Student: What surface does this minibinder cover on its target, a HEPN domain-containing protein?

Target: MRFSRVEAEYWFKQGVEDFRLAEKLLSDGRYNYSAFLTHQAAEKTLTTLIIEVLREIPPRIHNLLELGESLRKTGIDMAEVEDDLKYLNPHYLTSRYPDAANGIPTEVYSRRMAELCLQSAARVLAWAENLLEKK

Starting binder: MEDNEKFDDYADETLKDLMEFIKENYDNKELEEIVEKYVEKAKKAKTDMEKYEIVQDYQWDAMELMLKLDFS

The two are predicted to dock like this:
Amino acid sequence: MRFSRVEAEYWFKQGVEDFRLAEKLLSDGRYNYSAFLTHQAAEKTLTTLIIEVLREIPPRIHNLLELGESLRKTGIDMAEVEDDLKYLNPHYLTSRYPDAANGIPTEVYSRRMAELCLQSAARVLAWAENLLEKK
Amino acid sequence: MEDNEKFDDYADETLKDLMEFIKENYDNKELEEIVEKYVEKAKKAKTDMEKYEIVQDYQWDAMELMLKLDFS
Repeated sequence: MRFSRVEAEYWFKQGVEDFRLAEKLLSDGRYNYSAFLTHQAAEKTLTTLIIEVLREIPPRIHNLLELGESLRKTGIDMAEVEDDLKYLNPHYLTSRYPDAANGIPTEVYSRRMAELCLQSAARVLAWAENLLEKK
Repeated sequence: MEDNEKFDDYADETLKDLMEFIKENYDNKELEEIVEKYVEKAKKAKTDMEKYEIVQDYQWDAMELMLKLDFS
């Protein structure tokens, strides 16, 4: 994969590393933290597209739906990942904060929840890789 | 309250990678000052999740400056 901007390449690689840690944390039984990192992988992926494809300075926000809308407004087809972004979006807060989780995050999250988060993040990464190759 | 060994190593490696990336691609005093700010903040982190969040703030501060330099 080739990037025109070194900052976009750096950020994309960080998203991949967050995803890899999410995989490891899932295998270790750390489901809430695995879910958190799947959100972060998707966030950095969308941020990468804003830098590389839109050639803009990305907003410092964590809402995946807002980041996705910024891409959609420029004509990028988001349909393949729209449901994945909706699924991942709550986990920025819910995975870490009892008030958002309505409970203790380490107790609220299950293996099945983290596995679904991981599948969603993997689809977002794959979708973005294809888009970056076609640029 | 949590087992943080994976996050602690990850945050440290992330910082190292970013510092090397900055040195390879930029010669800028303000970026160097961002590194100093992070080191002091990271010393105060009480959990690995807090340390990860501090590293992310550092990444964002540095990224915004790098993009402004490159988009100028």

Tutor: A mostly helical face and its neighboring loops, where nonpolar patches lie among charged side chains. All structures and binding effects here are computed by a model, not measured.

Student: The first step is N4T, in binder helix 1, where the asparagine has no steady target contact.

Tutor: It scores about level with the start, which remains the running best. Threonine finds no steady partner either.

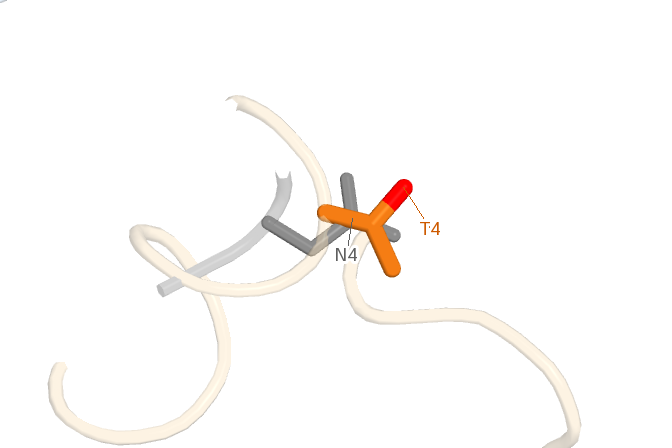
N4T is shown with the old side chain gray and the new orange; target residues, otherwise blue, are too distant to appear. Here and below, any dashes link polar atoms that lie close in one sampled model; a bond that most other predictions lack is treated as absent in the text.

Student: What about Y52K, D57Y and M66H in helix 3? Y52 hydrogen-bonds to target D18 and K44 and rests against F36, L37 and Q40. D57 grazes target R60, and M66 target E7.

Tutor: That scores far below the start. The binder cannot be placed reliably, so blaming the lost tyrosine is only a guess.

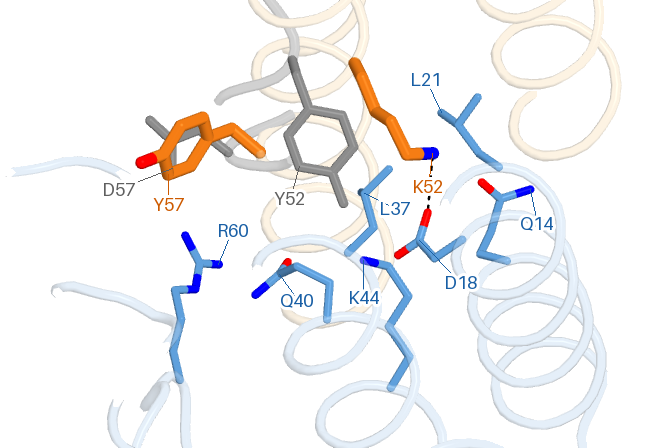
Y52K and D57Y are shown with target D18, L37, Q40, K44 and R60.

Student: Next come L18I, F21I and M66L. In helix 1, L18 and F21 touch target Y10, and F21 also V6; M66 skims target E7.

Tutor: Predicted binding is far worse. Both isoleucines keep those partners and L66 meets target E7, but binder Y10 loses its hydrogen bonds to the target backbone. Branching near the main chain may shift helix 1.

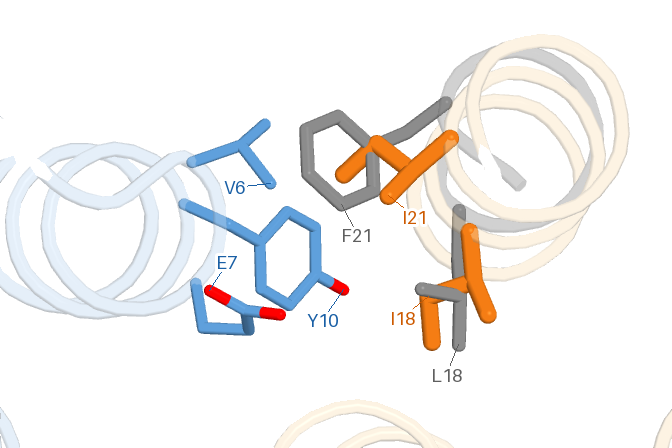
F21I and L18I are shown with target V6, E7 and Y10.

Student: And Q59M? This helix 3 glutamine hydrogen-bonds to target Y10 and Q14 and leans on W11.

Tutor: It scores above the start and becomes the running best. Methionine lies against target W11 and Q14, suggesting that flexible nonpolar packing outweighs glutamine's hydrogen bonds here.

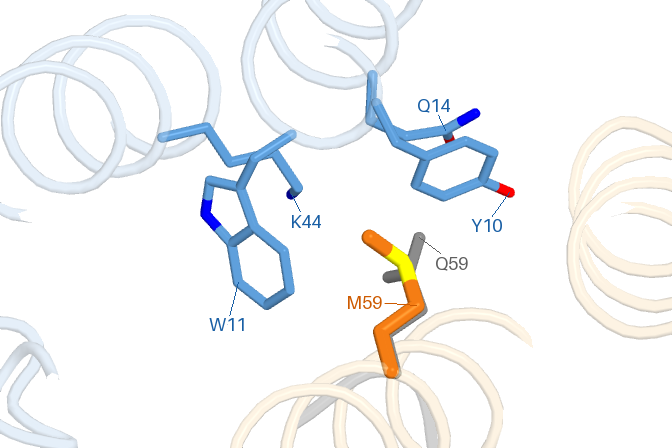
Q59M is shown with target Y10, W11, Q14 and K44.

Student: Now M49Y and Y52F. In helix 3, M49 touches target Y33, F36 and R96, while Y52 bonds to target D18, Q40 and K44.

Tutor: The pair scores below the running best. Y49 gains a hydrogen bond to target R96 but leaves Y33. F52 keeps target F36 and L37 but lacks the hydroxyl for those polar bonds. Either loss could matter.

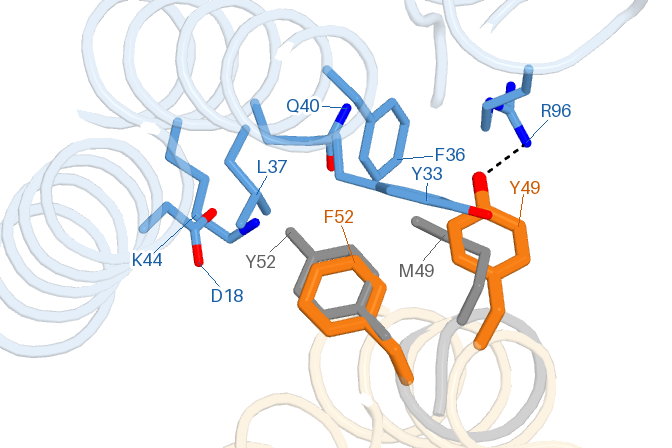
Y52F and M49Y are shown with target D18, Y33, F36, K44 and R96.

Student: How about Q56E with M59L? In helix 3, Q56 hydrogen-bonds to target K44, and M59 contacts target W11 and Q14.

Tutor: This is predicted to bind worse. E56 forms a salt bridge with target K44 but sits near negatively charged D18, and L59 keeps only target W11. Repulsion or leucine's shorter reach may be responsible.

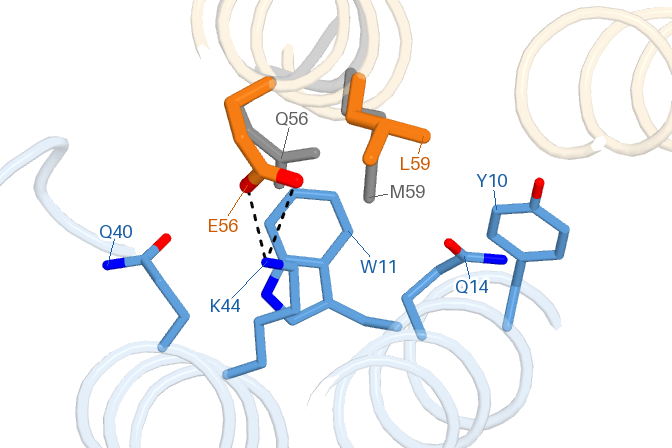
M59L and Q56E are shown with target W11, Q14 and K44.

Student: Then L18M and Y52H? L18 rests on target Y10, and Y52 links target D18, Q40 and K44.

Tutor: They score far below the running best. M18 preserves leucine's contacts, whereas H52 touches target F36 and L37 without the hydrogen bonds. Its smaller ring probably cannot span both patches.

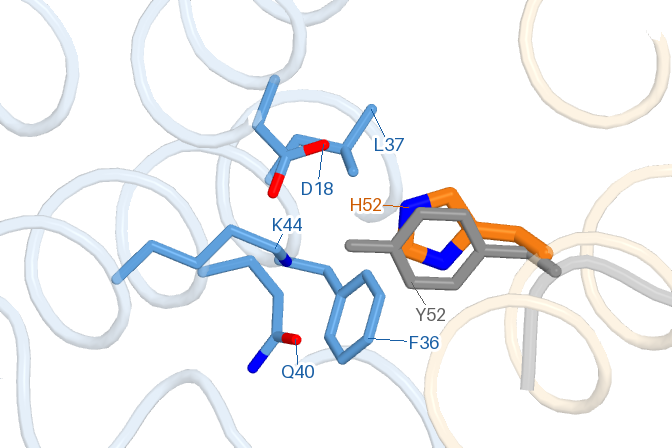
Y52H is shown with target D18, F36, L37, Q40 and K44.

Student: Take D8V, Y10I and Y26N. D8 has no steady partner. Binder Y10 lies along target E17, D18 and L21, bonding to D18's side chain and the backbone of both acids. Loop residue Y26 bonds to target E7.

Tutor: Binding is predicted to be much worse. I10 retains only target L21, and N26 loses touch. Shedding hydrogen bonds at both sites is a plausible cause.

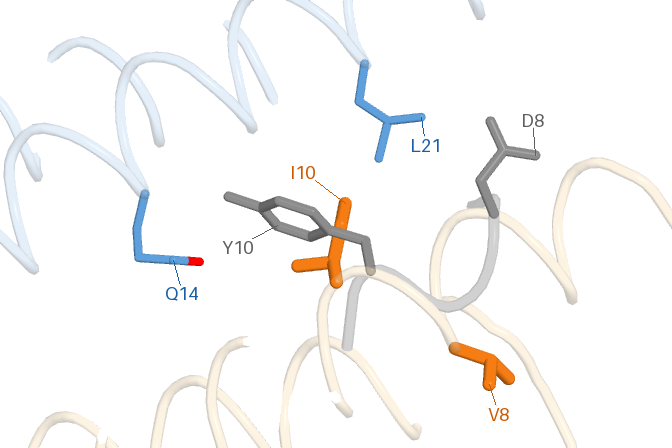
Y10I and D8V are shown with target Q14 and L21, the old binder overlaid on the new pose.

Student: What of N4T with M49F? N4 now brushes target R30, and M49 sits against target Y33, F36 and R96.

Tutor: This scores above the running best, so both edits carry forward. F49 keeps the same partners, and T4 only skims the target. Since N4T alone changed little earlier, the likelier contributor is phenylalanine, a ring among aromatic neighbors.

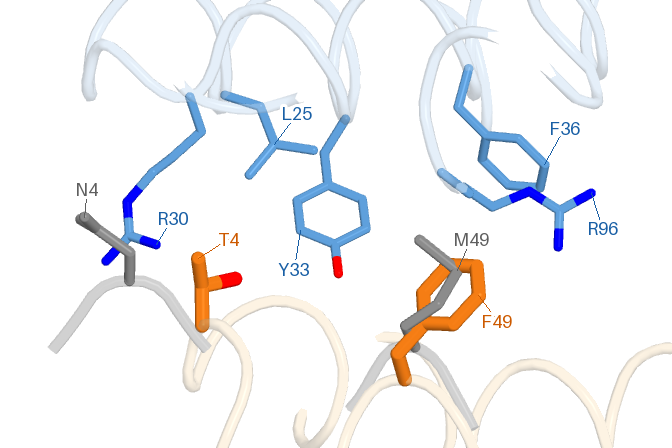
M49F and N4T are shown with target R30, Y33, F36 and R96.

Student: Next, Y10D and T14M in helix 1. Binder Y10 still bonds to target E17 and D18; T14 lightly touches target Y10 and Q14.

Tutor: The design scores far below the running best. D10 pairs with target K24 but loses tyrosine's hydrogen bonds, and M14 makes only glancing contacts. An acid probably sits poorly beside the target's own acids.

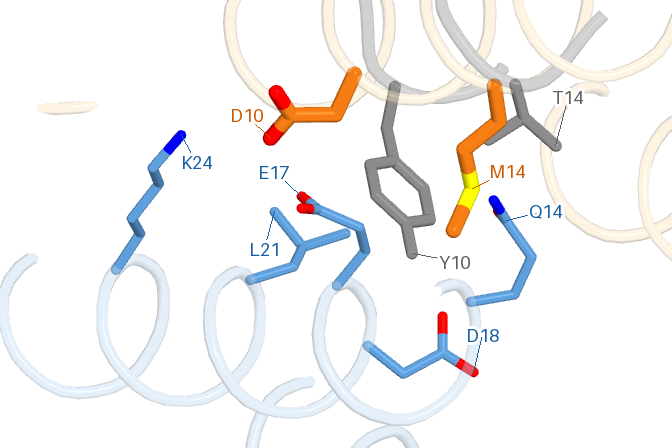
Y10D and T14M are shown with target Q14, E17, D18, L21 and K24.

Student: And N25R, F49M and M66A? N25 grazes target V6, F49 covers target Y33, F36 and R96, and M66 brushes target E7.

Tutor: Together they are predicted to bind worse. Each replacement keeps similar contacts, though binder L67 loses target I57. This step cannot separate the causes.

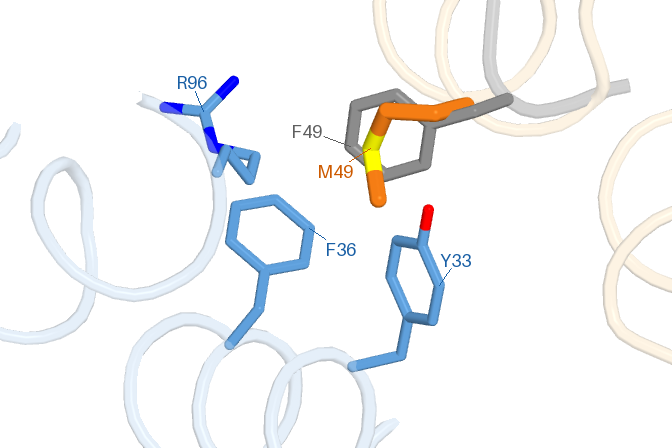
F49M is shown with target Y33, F36 and R96.

Student: Consider D17E, W60Y and E64R. In helix 3, W60 spans target W11, T47, P58, P59 and R60. D17 just reaches target Y10, and E64 target R60.

Tutor: That scores far below the running best. Y60 bonds to target E43 but gives up T47 and both prolines. R64 reaches target I57 and P58, while binder E17 stays peripheral. Tryptophan's broad ring seems hard to replace.

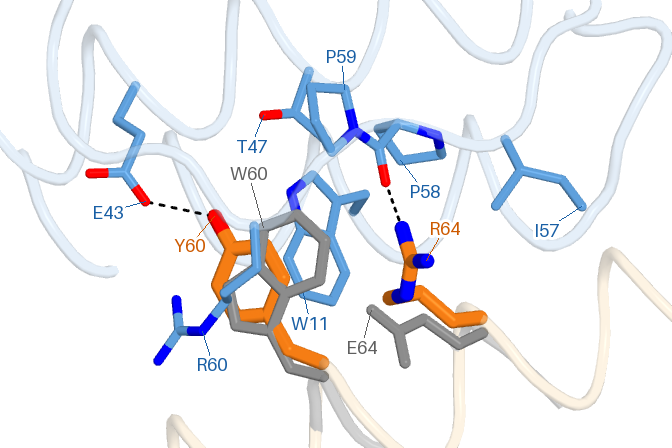
W60Y and E64R are shown with target W11, E43, T47, I57, P58, P59 and R60.

Student: What about Y10H, D17S and D70S? Binder Y10 bonds to target E17 and D18, D17 grazes target Y10, and D70 in helix 3 sits near target E7.

Tutor: The trio is predicted to bind better and becomes the running best. H10 keeps a bond to target D18 and contact with E17 and L21. S17 hydrogen-bonds to target Y10, and S70 to target R5. Removing the repulsion with E7 may help, but no edit is isolated.

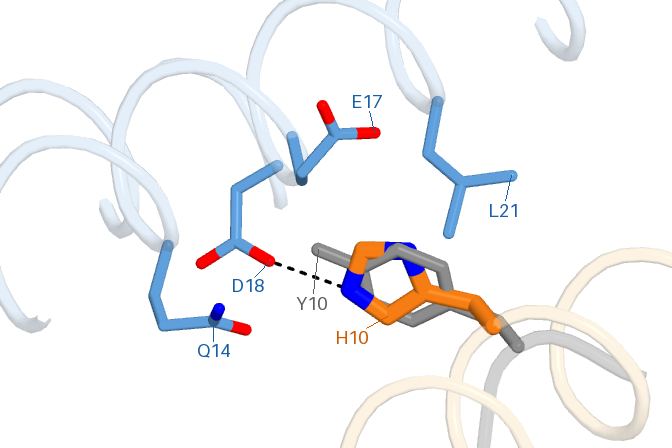
Y10H is shown with target Q14, E17, D18 and L21.

Student: Now K6P, F7L and F49M. In helix 1, K6 touches target K24 and pairs with D28, and F7 covers target L21, L25, Y33 and L37. F49 meets target Y33, F36 and R96.

Tutor: Predicted binding is about unchanged, so the running best stays. P6 loses the salt bridge, L7 hardly makes contact, and M49 keeps its partners. Binder Y52 gains a bond to target Q40, which might compensate.

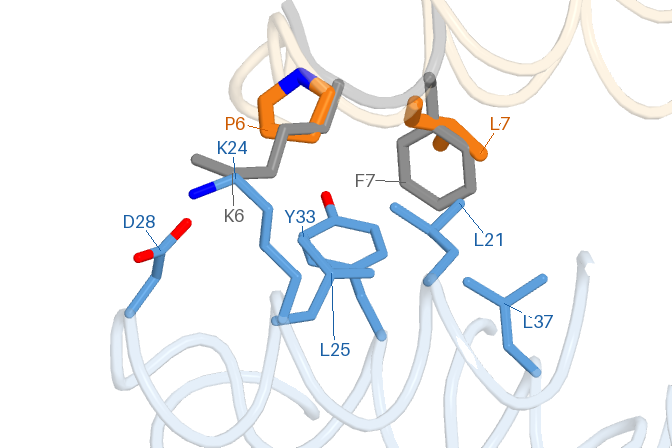
K6P and F7L are shown with target L21, K24, L25, D28, Y33 and L37.

Student: Then D3N, H10Y and M59Q? In helix 1, D3 forms a salt bridge with target R30 and H10 bonds to target D18. M59 lies against target W11, Q14 and K44.

Tutor: They score below the running best. N3 loses its partner, while binder Y10 and Q59 recover most of their original contacts. Undoing the earlier Q59M gain probably contributes, as may the broken salt bridge.

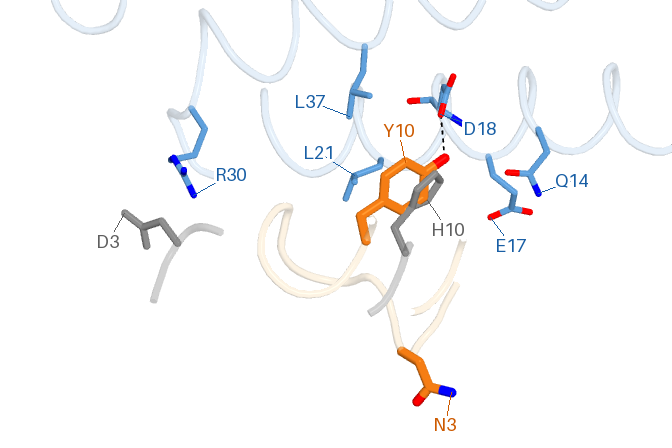
H10Y and D3N are shown with target E17, D18, L21 and R30.

Student: How do F49M and M66A fare as a pair? F49 rests on target Y33, F36 and R96, and M66 skims target E7.

Tutor: Worse, in the prediction. M49 holds the same partners, but binder M63 and L67 lose target I51 and I57 respectively, perhaps loosening that end of helix 3.

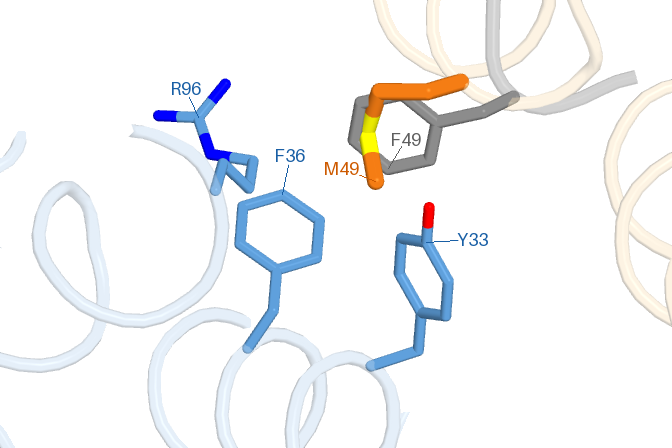
F49M is shown beside target Y33, F36 and R96.

Student: And E36K, in helix 2, where the glutamate has no steady target contact?

Tutor: It scores about the same and is not kept. Lysine has no partner either, presumably why reversing the charge matters little.

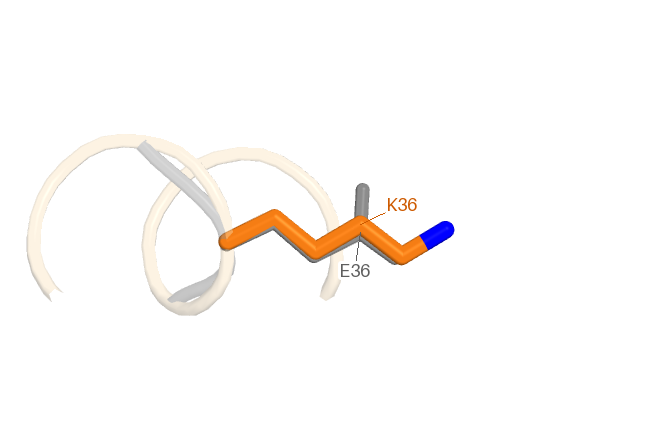
E36K is shown with no target residue near enough to draw.

Student: What about M66A alone, given M66's light touch on target E7?

Tutor: It scores below the running best. A66 still grazes E7, but binder M63 and L67 again lose target I51 and I57. Methionine may support its neighbors' packing, which could also explain the earlier steps containing M66A.

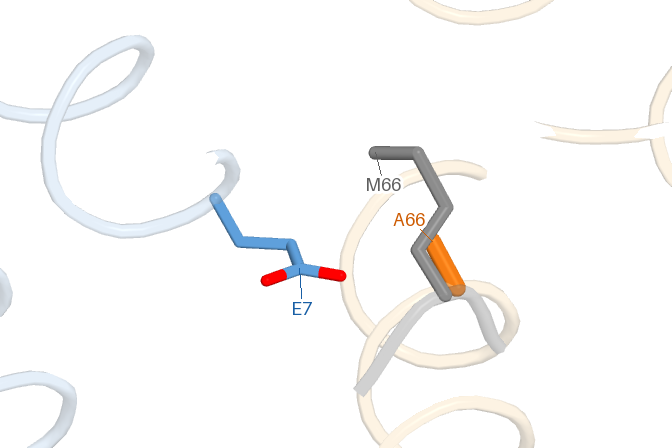
M66A is shown with target E7.

Student: Which design is best overall?

Tutor: The one carrying N4T, Y10H, D17S, M49F, Q59M and D70S, which is predicted to bind far better than the start: MEDTEKFDDHADETLKSLMEFIKENYDNKELEEIVEKYVEKAKKAKTDFEKYEIVQDYMWDAMELMLKLSFS

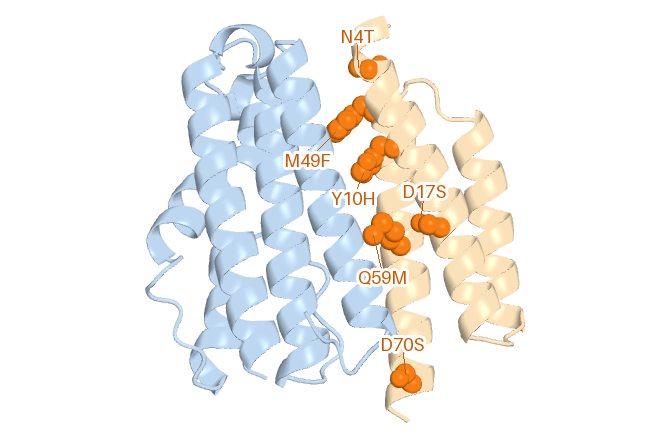
The final complex is shown with the target pale blue, the binder pale orange and the changed side chains as orange spheres.

Student: So what does this target want from a binder?

Tutor: The predictions favor packing from helices 1 and 3, edged with hydrogen bonds. The clearest evidence supports methionine at binder position 59, against target W11, and methionine over alanine at 66.

Combined edits suggest the rest: tyrosine at 52 to reach both target D18 and the F36 patch, tryptophan at 60 against the target's prolines, and a hydrogen-bonding ring, histidine or tyrosine, at 10. Serines suit 17 and 70. Phenylalanine suits 49, although methionine there scores similarly in one combination.

Also from combined edits, the predictions disfavor acids at 10 or 56 near target D18, isoleucines at 18 and 21, and smaller rings at 52 or 60.